Mutational analysis of a minibinder against a probable molybdenum cofactor guanylyltransferase

The starting design is a helical minibinder of 93 residues that rests its helices and connecting loops against a loop-rich, positively charged surface. That surface belongs to the target, a probable molybdenum cofactor guanylyltransferase from Gemmatimonadota. All structures and binding outcomes here are computed predictions, with no affinity measurements behind them.

Target sequence: MHCTGVILAGGGATRFGGLPKGLELVGGRRIIDRVADALRDATDELLVVANDARAPDWLPGVRVAGDLRPGEGSLGGLHAALAHARGAVIVVAWDMPFVSTALLRRLRALGESGFDAALPESGSKRGVEPMCAWYAPPCLDAITAALDRGDRRVIAFFDAVRVARLSADAVATFGDPATLFLNVNTARERDAAERCARAQPDDATTERQDDA

Starting binder sequence: MTEAQKELKEVLMEIFGFDEESAEKEVETVVEDFRDGEPFIKDFAEFAKEALKEKGITNPDDLYDAFEREQGDDSDLAPLLEVLYKAYERKKQ

Modelled complex:
């Protein structure tokens, strides 16, 4: 199945000021570049889902699409991803600087084995990472139905489709889950990400640089 | 403490189950984490107090679900909810 790597670059300016989250530097690299590198090697093409007019400049040559249903949260972004993609998607939020290509490939393989969605287990409230996951075309109608009833929760449609979970033990083989799924939203989280980047092996950075 | 910070402290006690000392410490952590965060603290506290008053929401899981339905997870307030929910999860342990 064709699989599009989707960078979910939701939101405009933040209430905290500064650059849009994905343009911040971590270890001398923009977060969006790290995410794009990880997706490029796990998928057949890239897509940016964003509503910022400057989005076409962020990753030259990568297609940009806007939300078809503005104001519907990350679930609205996932809807746009599936509506604009050719086939399945792997989605990654643009604030996740240490996402693993190998993990994304594993999620794709799991989903393609007979599911409509494949998500990694994590320590989050939901127990999974919906914004670092694989989704097949049948999810689009299920998401549309959830949004039509006013349910913006990112997991709102899961009961309507076949969902696979990659176990926490399997996820841990790709790296520390706290690092893999780190979102950069606060000053403290950015400082933590910088410490992680300085501690990371050059092997991972070299591979990503070769792909950029 | 500002009025918005006092309101957040009340939310932490009434919905998140913190004692007064823990609630005050968590408000201090929020102020450190969110530069110029007073409007976010005010808006979040208003949302949470309305959820308590109008919908009887007295726990963080129900508040989180109400937040996602009504504000969306891409809301400017979502990082504040995540920080508070993580603090709640640590305290439960």
């Amino acid at each position: 199945m064709h699989c599009t790597g989707v960078i979910l670059a939701g939101g405009g300016a933040t209430r905290f000021g500064g650059l849009p989250k994905g343009l911040e530097l971590v270890g001398g690299r923009r977060i969006i570049d790290r995410v794009a590198d990880a997706l490029r090697d796990a998928t057949d093409e890239l897509l940016v889902v964003a509503n910022d007019a400057r989005a076409p400049d962020w990753l030259p040559g990568v297609r940009v699409a806007g939300d078809l249903r503005p104001g519907e949260g990350s679930l609205g972004g996932l809807h746009a991803a599936l509506a604009h993609a050719r086939g399945a998607v792997i989605v990654v939020a643009w604030d996740m600087p240490f996402v693993s290509t190998a993990l994304l490939r594993r999620l794709r393989a799991l989903g393609e084995s007979g599911f409509d969605a494949a998500l990694p287990e994590s320590g989050s409230k939901r127990g999974v990472e919906p914004m670092c996951a694989w989704y097949a075309p049948p999810c689009l109608d299920a998401i549309t139905a959830a949004l039509d009833r006013g349910d913006r929760r990112v997991i709102a449609f899961f009961d309507a489709v076949r969902v696979a979970r990659l176990s926490a033990d399997a996820v841990a083989t790709f790296g520390d889950p706290a690092t893999l799924f780190l979102n950069v939203n606060t000053a403290r989280e950015r400082d933590a990400a910088e410490r992680c980047a300085r501690a990371q092996p050059d092997d991972a950075t070299t591979e990503r640089q070769d792909d950029a | 403490m500002t009025e918005a910070q006092k309101e957040l402290k009340e939310v932490l006690m009434e919905i998140f189950g913190f004692d007064e000392e823990s609630a005050e410490k968590e408000v201090e952590t929020v102020v450190e984490d969110f530069r110029d965060g007073e409007p976010f603290i005010k808006d979040f506290a208003e949302f949470a107090k309305e959820a308590l008053k109008e919908k009887g929401i007295t726990n963080p899981d129900d508040l989180y679900d109400a937040f996602e339905r009504e504000q969306g997870d891409d809301s400017d307030l979502a990082p504040l909810l995540e920080v508070l929910y993580k603090a709640y999860e640590r305290k439960k342990q």

Acidic binder residues meet basic target residues across the site: D33 pairs with R188, D43 and D76 with R15, D65 with K125 and R126, and E68 with R126. Binder F34 and F40 lie against target F16, while binder Y64 and Y85 contact target K125. A binder loop between helices 4 and 5 reaches target G73 and S74. Each round introduces mutations into the best design so far, called the baseline.

Round 1 changes D to H at position 73 and V to G at position 83. The loop aspartate hydrogen-bonds to target S74, and the valine in helix 5 grazes target T186. The pair is predicted to impair binding, and the baseline stands. The variant has no reliable pose, so lost hydrogen bonding and a helix loosened by glycine are only possible causes.

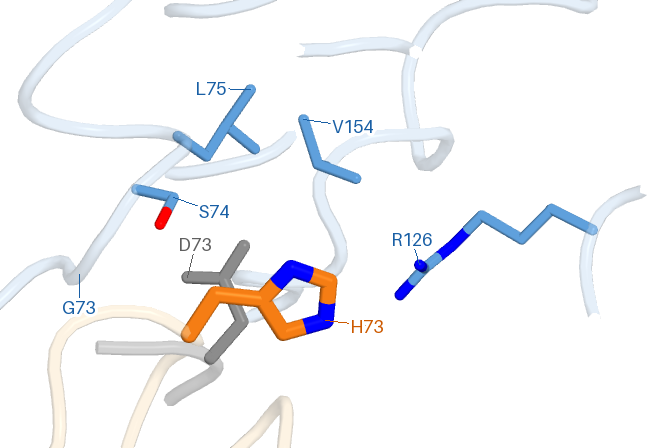
D to H at position 73 near target G73, S74 and R126, with the old side chain gray, the new one orange and target residues blue. Here and below, any dashes link polar atoms that lie close in one sampled model; only those that persist from model to model count as bonds in the text.

Round 2 changes E to D at position 32, D to H at position 65 and L to K at position 77. Binder E32 has no lasting contact, D65 in helix 4 forms salt bridges with target K125 and R126, and L77 brushes target R15. The variant is inferior by the score and is dropped. Its placement is uncertain, but removing an acid and adding a lysine plausibly suits this basic surface poorly.

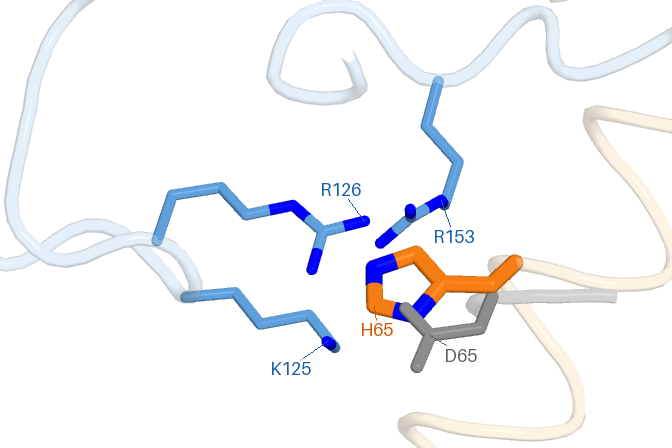
D to H at position 65, overlaid on the baseline pose beside target K125, R126 and R153.

Round 3 changes R to P at position 35, F to Q at position 40 and S to Q at position 75. The loop arginine only skims target F16, the phenylalanine in helix 3 rests on target R15 and F16, and the loop serine has no steady partner. Together the mutations are predicted to improve binding greatly, and all enter the baseline.

Binder P35 now lies against target F16, and Q40 lightly touches target A13 and T14. Binder Q75 settles against target G10 while its backbone hydrogen-bonds to target K21, and neighboring D76 trades packing against target R15 for hydrogen bonds to T14. The longer glutamine may seat this loop against the target's glycine-rich stretch, where exposed backbone suits polar partners, although no single mutation can be credited.

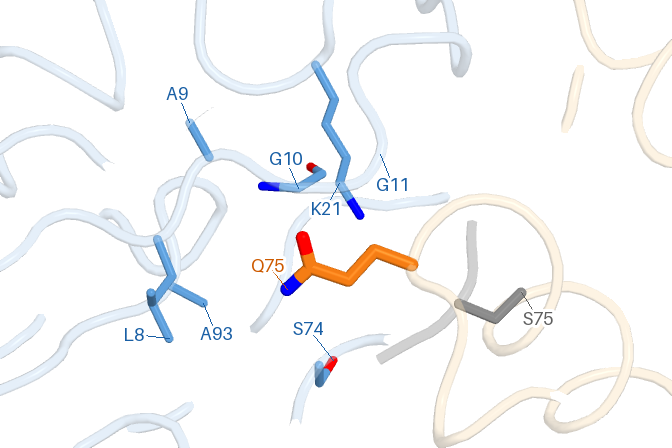
S to Q at position 75 near target G10, G11 and K21, with the earlier binder overlaid on the new pose.

Round 4 changes D to E at position 33 and E to K at position 89. The aspartate in helix 2 contacts target T186, shares a backbone hydrogen bond with A187 and pairs with R188, whereas binder E89 has no regular contact. The variant is superior by the score and becomes the baseline. Binder E33 keeps those interactions and adds hydrogen bonds to target T186 and the backbone of A187 and R188. The extra methylene probably lets the carboxylate reach the start of this target helix, where free backbone NH groups favor an acid. Binder K89 gains no partner, but an indirect contribution cannot be excluded.

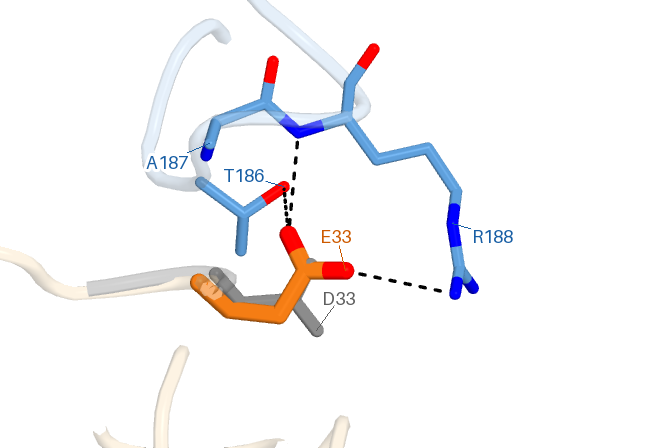
D to E at position 33 beside target T186, A187 and R188.

Round 5 changes E to I at position 68 and R to F at position 69, both in helix 4. The glutamate pairs with target R126, and the arginine shares a backbone hydrogen bond with target R152 while sitting near the like-charged R153. These mutations are predicted to impair binding severely and are discarded. No dependable pose emerges, but any relief of repulsion may be outweighed by losing the salt bridge and putting hydrophobic groups among charges.

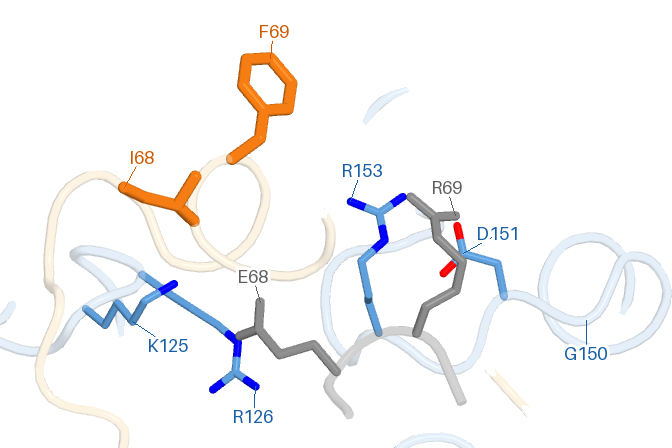
E to I at position 68 and R to F at position 69, overlaid on the baseline pose near target R126, D151 and R153.

Round 6 changes Q to Y at position 40, Y to F at position 64 and P to H at position 79. The outgoing residues respectively hydrogen-bond to the target A13 backbone, lean on target K125 and contact target N185. The result is far inferior by the score and is not kept. Binder F64 and H79 retain their partners, but Y40 has none, and the binder shifts, costing E33 its contacts with target T186 and its backbone-to-backbone bond with A187. New contacts with target R153 and S124 apparently do not compensate.

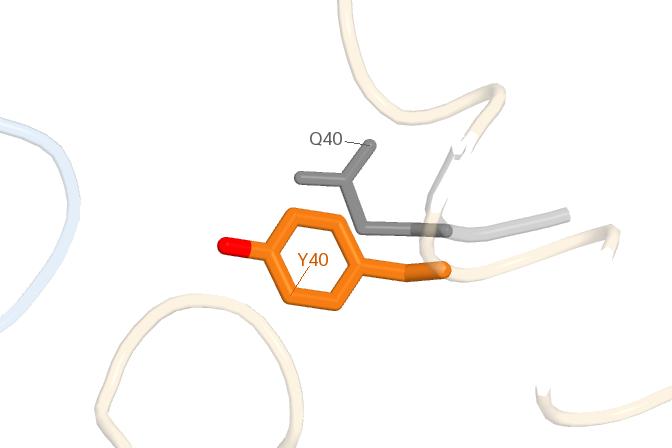
Q to Y at position 40, with the earlier binder overlaid on the new pose and no target residue close enough to draw.

Round 7 changes R to V at position 69 and Q to T at position 75. The arginine lies by target R152 and R153, and the glutamine rests on target G10 and hydrogen-bonds to its backbone. The pair is predicted to impair binding greatly, leaving the baseline in place. The variant cannot be placed with confidence, though a short, branched threonine may be unable to match the reach of glutamine.

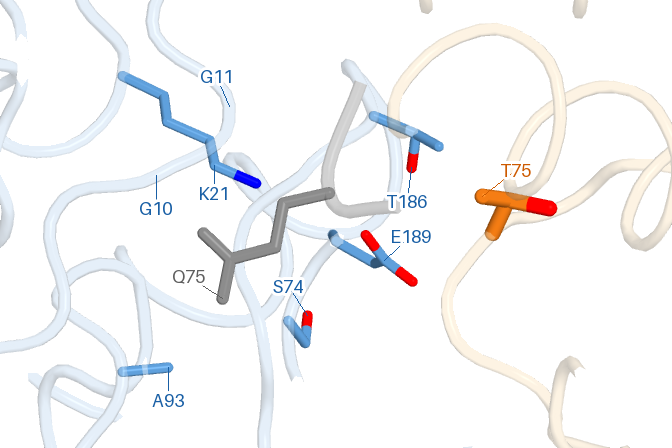
Q to T at position 75, overlaid on the baseline pose near target G10, K21 and S74.

Round 8 changes Y to W at position 64, D to K at position 73 and Q to N at position 75. The tyrosine contacts target K125, the aspartate now pairs with target R126, and the glutamine engages target G10 and K21. Far inferior by the score, this variant is set aside. It yields no trustworthy pose. Charge reversal beside target R126 is a likely liability, inseparable here from the bulkier ring and shorter amide.

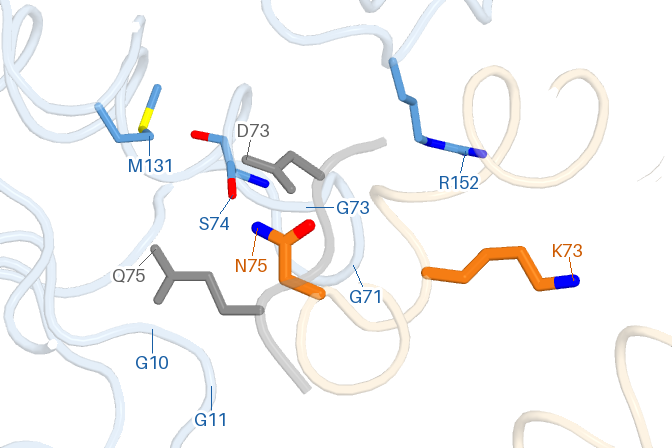
Q to N at position 75 and D to K at position 73, overlaid on the baseline pose near target G10, S74 and R152.

Round 9 changes D to E at position 73 and D to A at position 76. Binder D73 pairs with target R126, while D76 fits against target G11 and A13 and hydrogen-bonds to T14. The mutations are predicted to impair binding and are not retained. Binder E73 preserves the salt bridge and the backbone bond to target S74, but A76 merely grazes target G11. Loss of the polar grip on target T14 is therefore the likelier cause.

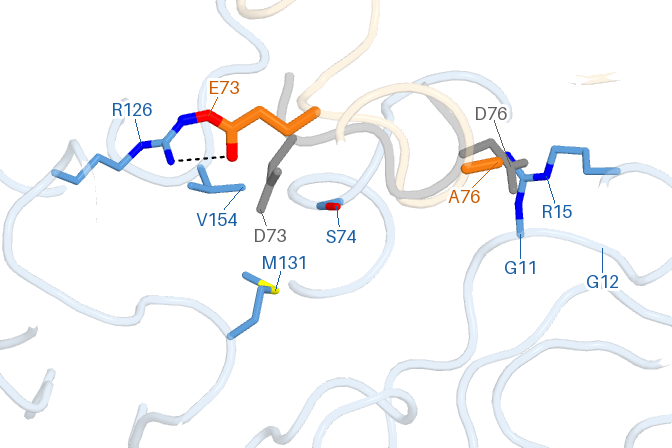
D to E at position 73 and D to A at position 76 near target G11, G12, S74 and R126.

Round 10 changes E to Y at position 33 and Y to F at position 64. The glutamate engages target T186, A187 and R188, and the original tyrosine lies along target K125. By the score the variant is far inferior, and the baseline holds. Its binding mode is unresolved, but a neutral ring at position 33 would not be expected to replace the carboxylate's salt bridge and hydrogen bonds.

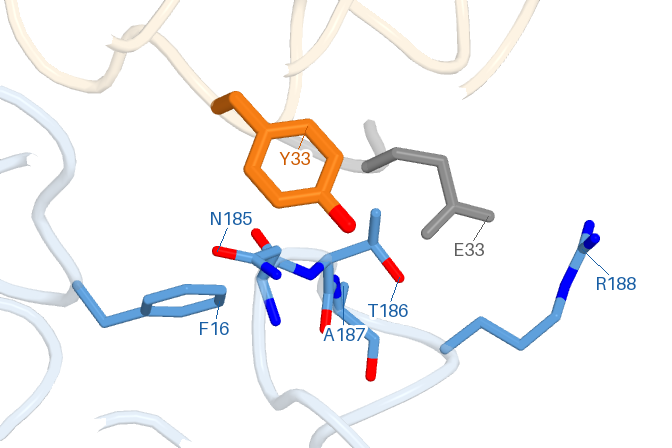
E to Y at position 33, overlaid on the baseline pose beside target T186, A187 and R188.

Round 11 changes Q to H at position 40 and D to S at position 76. The old side chains hydrogen-bond to adjacent target residues, A13 and T14 respectively. This combination is predicted to impair binding sharply and is rejected. No convincing pose is found, but both mutations may loosen the hold on the same target loop.

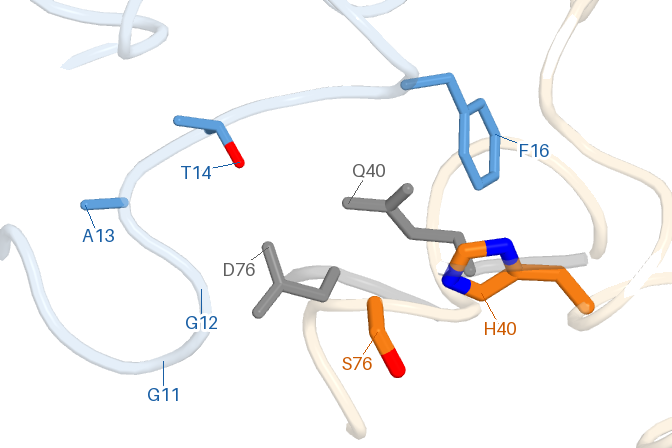
D to S at position 76 and Q to H at position 40 near target G11, A13, T14 and F16.

Round 12 changes E to A at position 68 and Q to L at position 75. The glutamate forms a salt bridge with target R126, and the glutamine's amide bonds to the target G10 backbone. The variant is far inferior by the score and goes no further. Its contacts are uncertain, although neither replacement side chain can make those polar interactions, which may explain the decline.

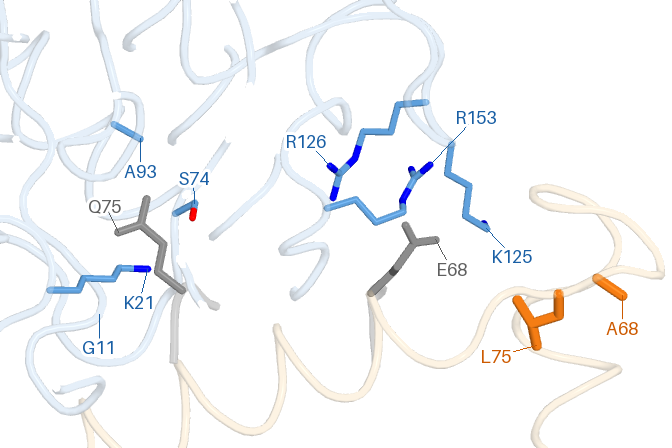
Q to L at position 75 and E to A at position 68, overlaid on the baseline pose near target G11, K21 and R126.

Round 13 changes Q to F at position 40, R to Q at position 69 and Q to S at position 75. The outgoing residues hydrogen-bond to target A13, R152 and G10 respectively. The set is predicted to impair binding greatly and is not adopted. In a shifted pose, binder F40 returns to target R15 and F16, Q69 bonds to the backbone of target G150 and R152, and S75 has no stable partner. Binder P35 also leaves target F16. Restoring the starting residues at positions 40 and 75 seems to undo much of the arrangement reached in round 3.

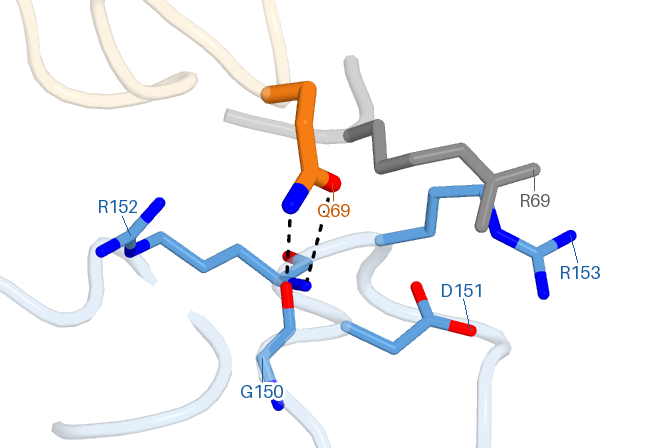
R to Q at position 69 beside target G150, D151, R152 and R153.

Round 14 changes T to N at position 29 and Q to R at position 71. The threonine in helix 2 has no persistent contact, and the glutamine in helix 4 brushes target G73 and R152. The pair is predicted to improve binding and joins the baseline. Binder N29 just reaches target R188, R71 skims target G73, and Q75 loses its hydrogen bond to target G10 while still lying against it. These contacts do not explain the gain.

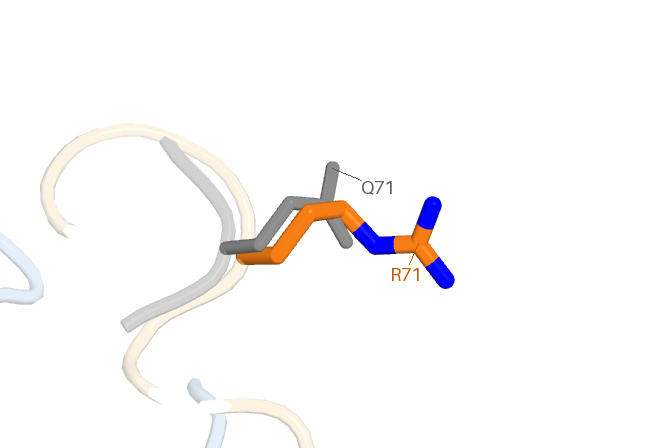
Q to R at position 71, with no target residue near enough to be shown.

Round 15 changes Q to L at position 40 and D to A at position 73. The glutamine now only grazes target A13 and T14, while the aspartate pairs with target R126 and bonds through its backbone to target S74. The outcome is far inferior by the score, so neither mutation is kept. Binder A73 retains only the backbone bond. Binder L40 and P39 take up target F16 as P35 releases it, and D36 loses contacts with target R15 and G17. Both the missing salt bridge and this rearrangement could contribute.

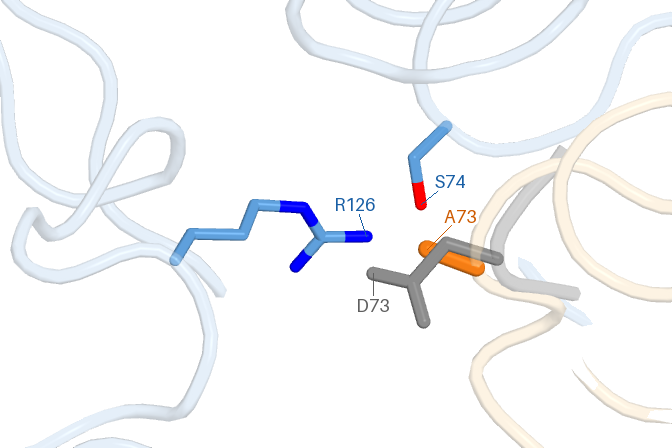
D to A at position 73 beside target S74 and R126.

Round 16 changes F to I at position 34 and R to A at position 69. The loop phenylalanine rests on target T186, and the arginine lies against target R153 despite their like charges. These mutations are predicted to impair binding severely, and the baseline is unchanged. With no reliable pose, reduced packing by the smaller side chains is a tentative explanation.

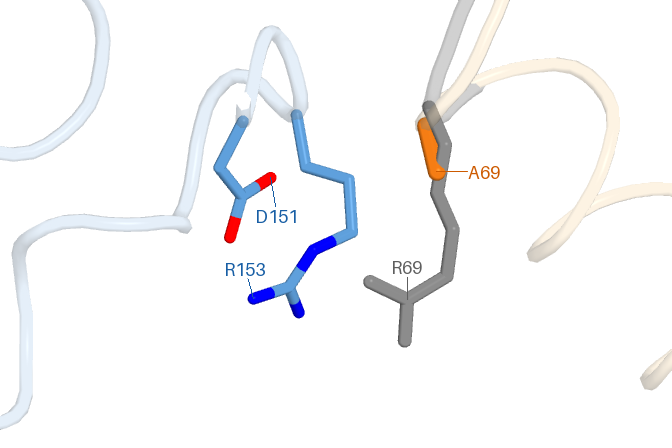
R to A at position 69 near target D151 and R153.

Round 17 changes P to R at position 35, Y to G at position 64 and Q to K at position 75. The old residues sit against target F16, K125 and G10 respectively. The design is far inferior by the score and is discarded. Binder R35 still contacts target F16, but G64 loses its partner and K75 keeps only the backbone bond to target K21. The pose shifts, separating binder D36 from target R15 and G17. Lost packing, a glycine within helix 4 and added positive charge are all plausible causes.

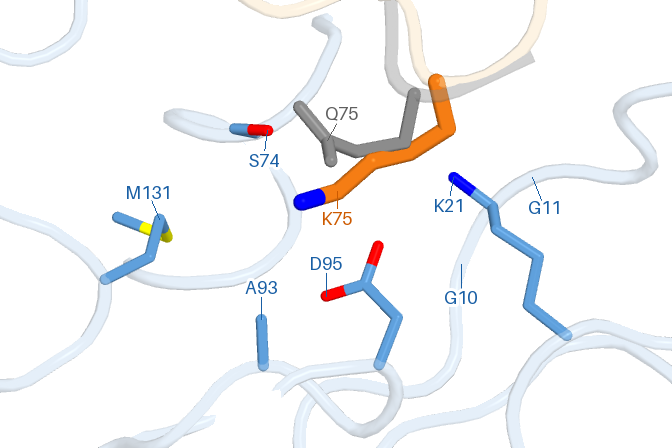
Q to K at position 75 near target G10, K21 and D95.

Round 18 changes F to M at position 34, E to Q at position 68 and Q to Y at position 75. Their predecessors' side chains contact target T186, R126 and G10 respectively. The combination is predicted to impair binding greatly and is not carried forward. Binder Y75 fits against target G10 and S74 and keeps the backbone bond to K21, but M34 scarcely reaches target T186 and Q68 forms no salt bridge. The losses at positions 34 and 68 may thus matter more than the tyrosine.

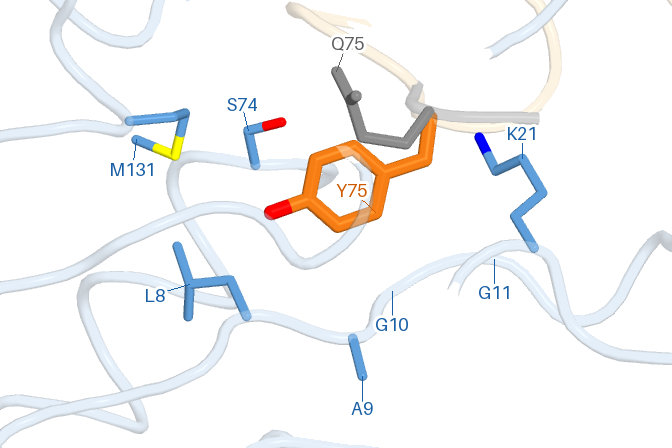
Q to Y at position 75 near target G10, K21 and S74.

The best design is the round 14 baseline, which is far superior to the start by the score and has a confidently predicted interface. It carries N29, E33, P35, Q40, R71, Q75 and K89, accumulated in rounds 3, 4 and 14.

Final binder sequence: MTEAQKELKEVLMEIFGFDEESAEKEVENVVEEFPDGEPQIKDFAEFAKEALKEKGITNPDDLYDAFERERGDDQDLAPLLEVLYKAYKRKKQ

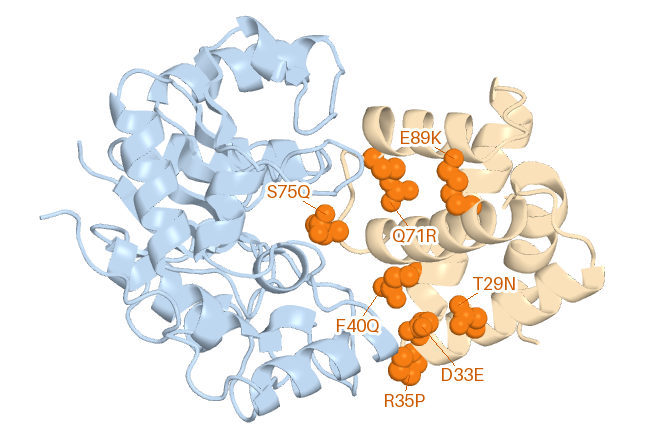
The final complex, with the target pale blue, the binder pale orange and side chains that differ from the start as orange spheres.

The predictions favor a binder that offers acids to this target's arginines and exposed backbone. Glutamate at position 33 reaches target T186 through R188, acids at positions 68 and 73 pair with target R126, and aspartates at positions 76 and 36 hydrogen-bond along the target loop from A13 to G18. Glutamine is favored at position 75, against target G10. Packing comes from binder F34 on target T186, P35 on F16, P79 on N185, and Y64 and Y85 on K125. Glutamine at position 40 and arginine at position 69 also appear worth keeping, despite the light contact of one and the like-charged neighbor of the other.

The predictions disfavor removing the interface acids, putting lysine at position 73 or 75, shortening Q75, reducing the aromatic side chains at positions 34 and 64, and placing leucine or an aromatic ring at position 40. Because every round combines mutations, these preferences are inferred from recurring patterns and modelled contacts, and none is established for one position in isolation.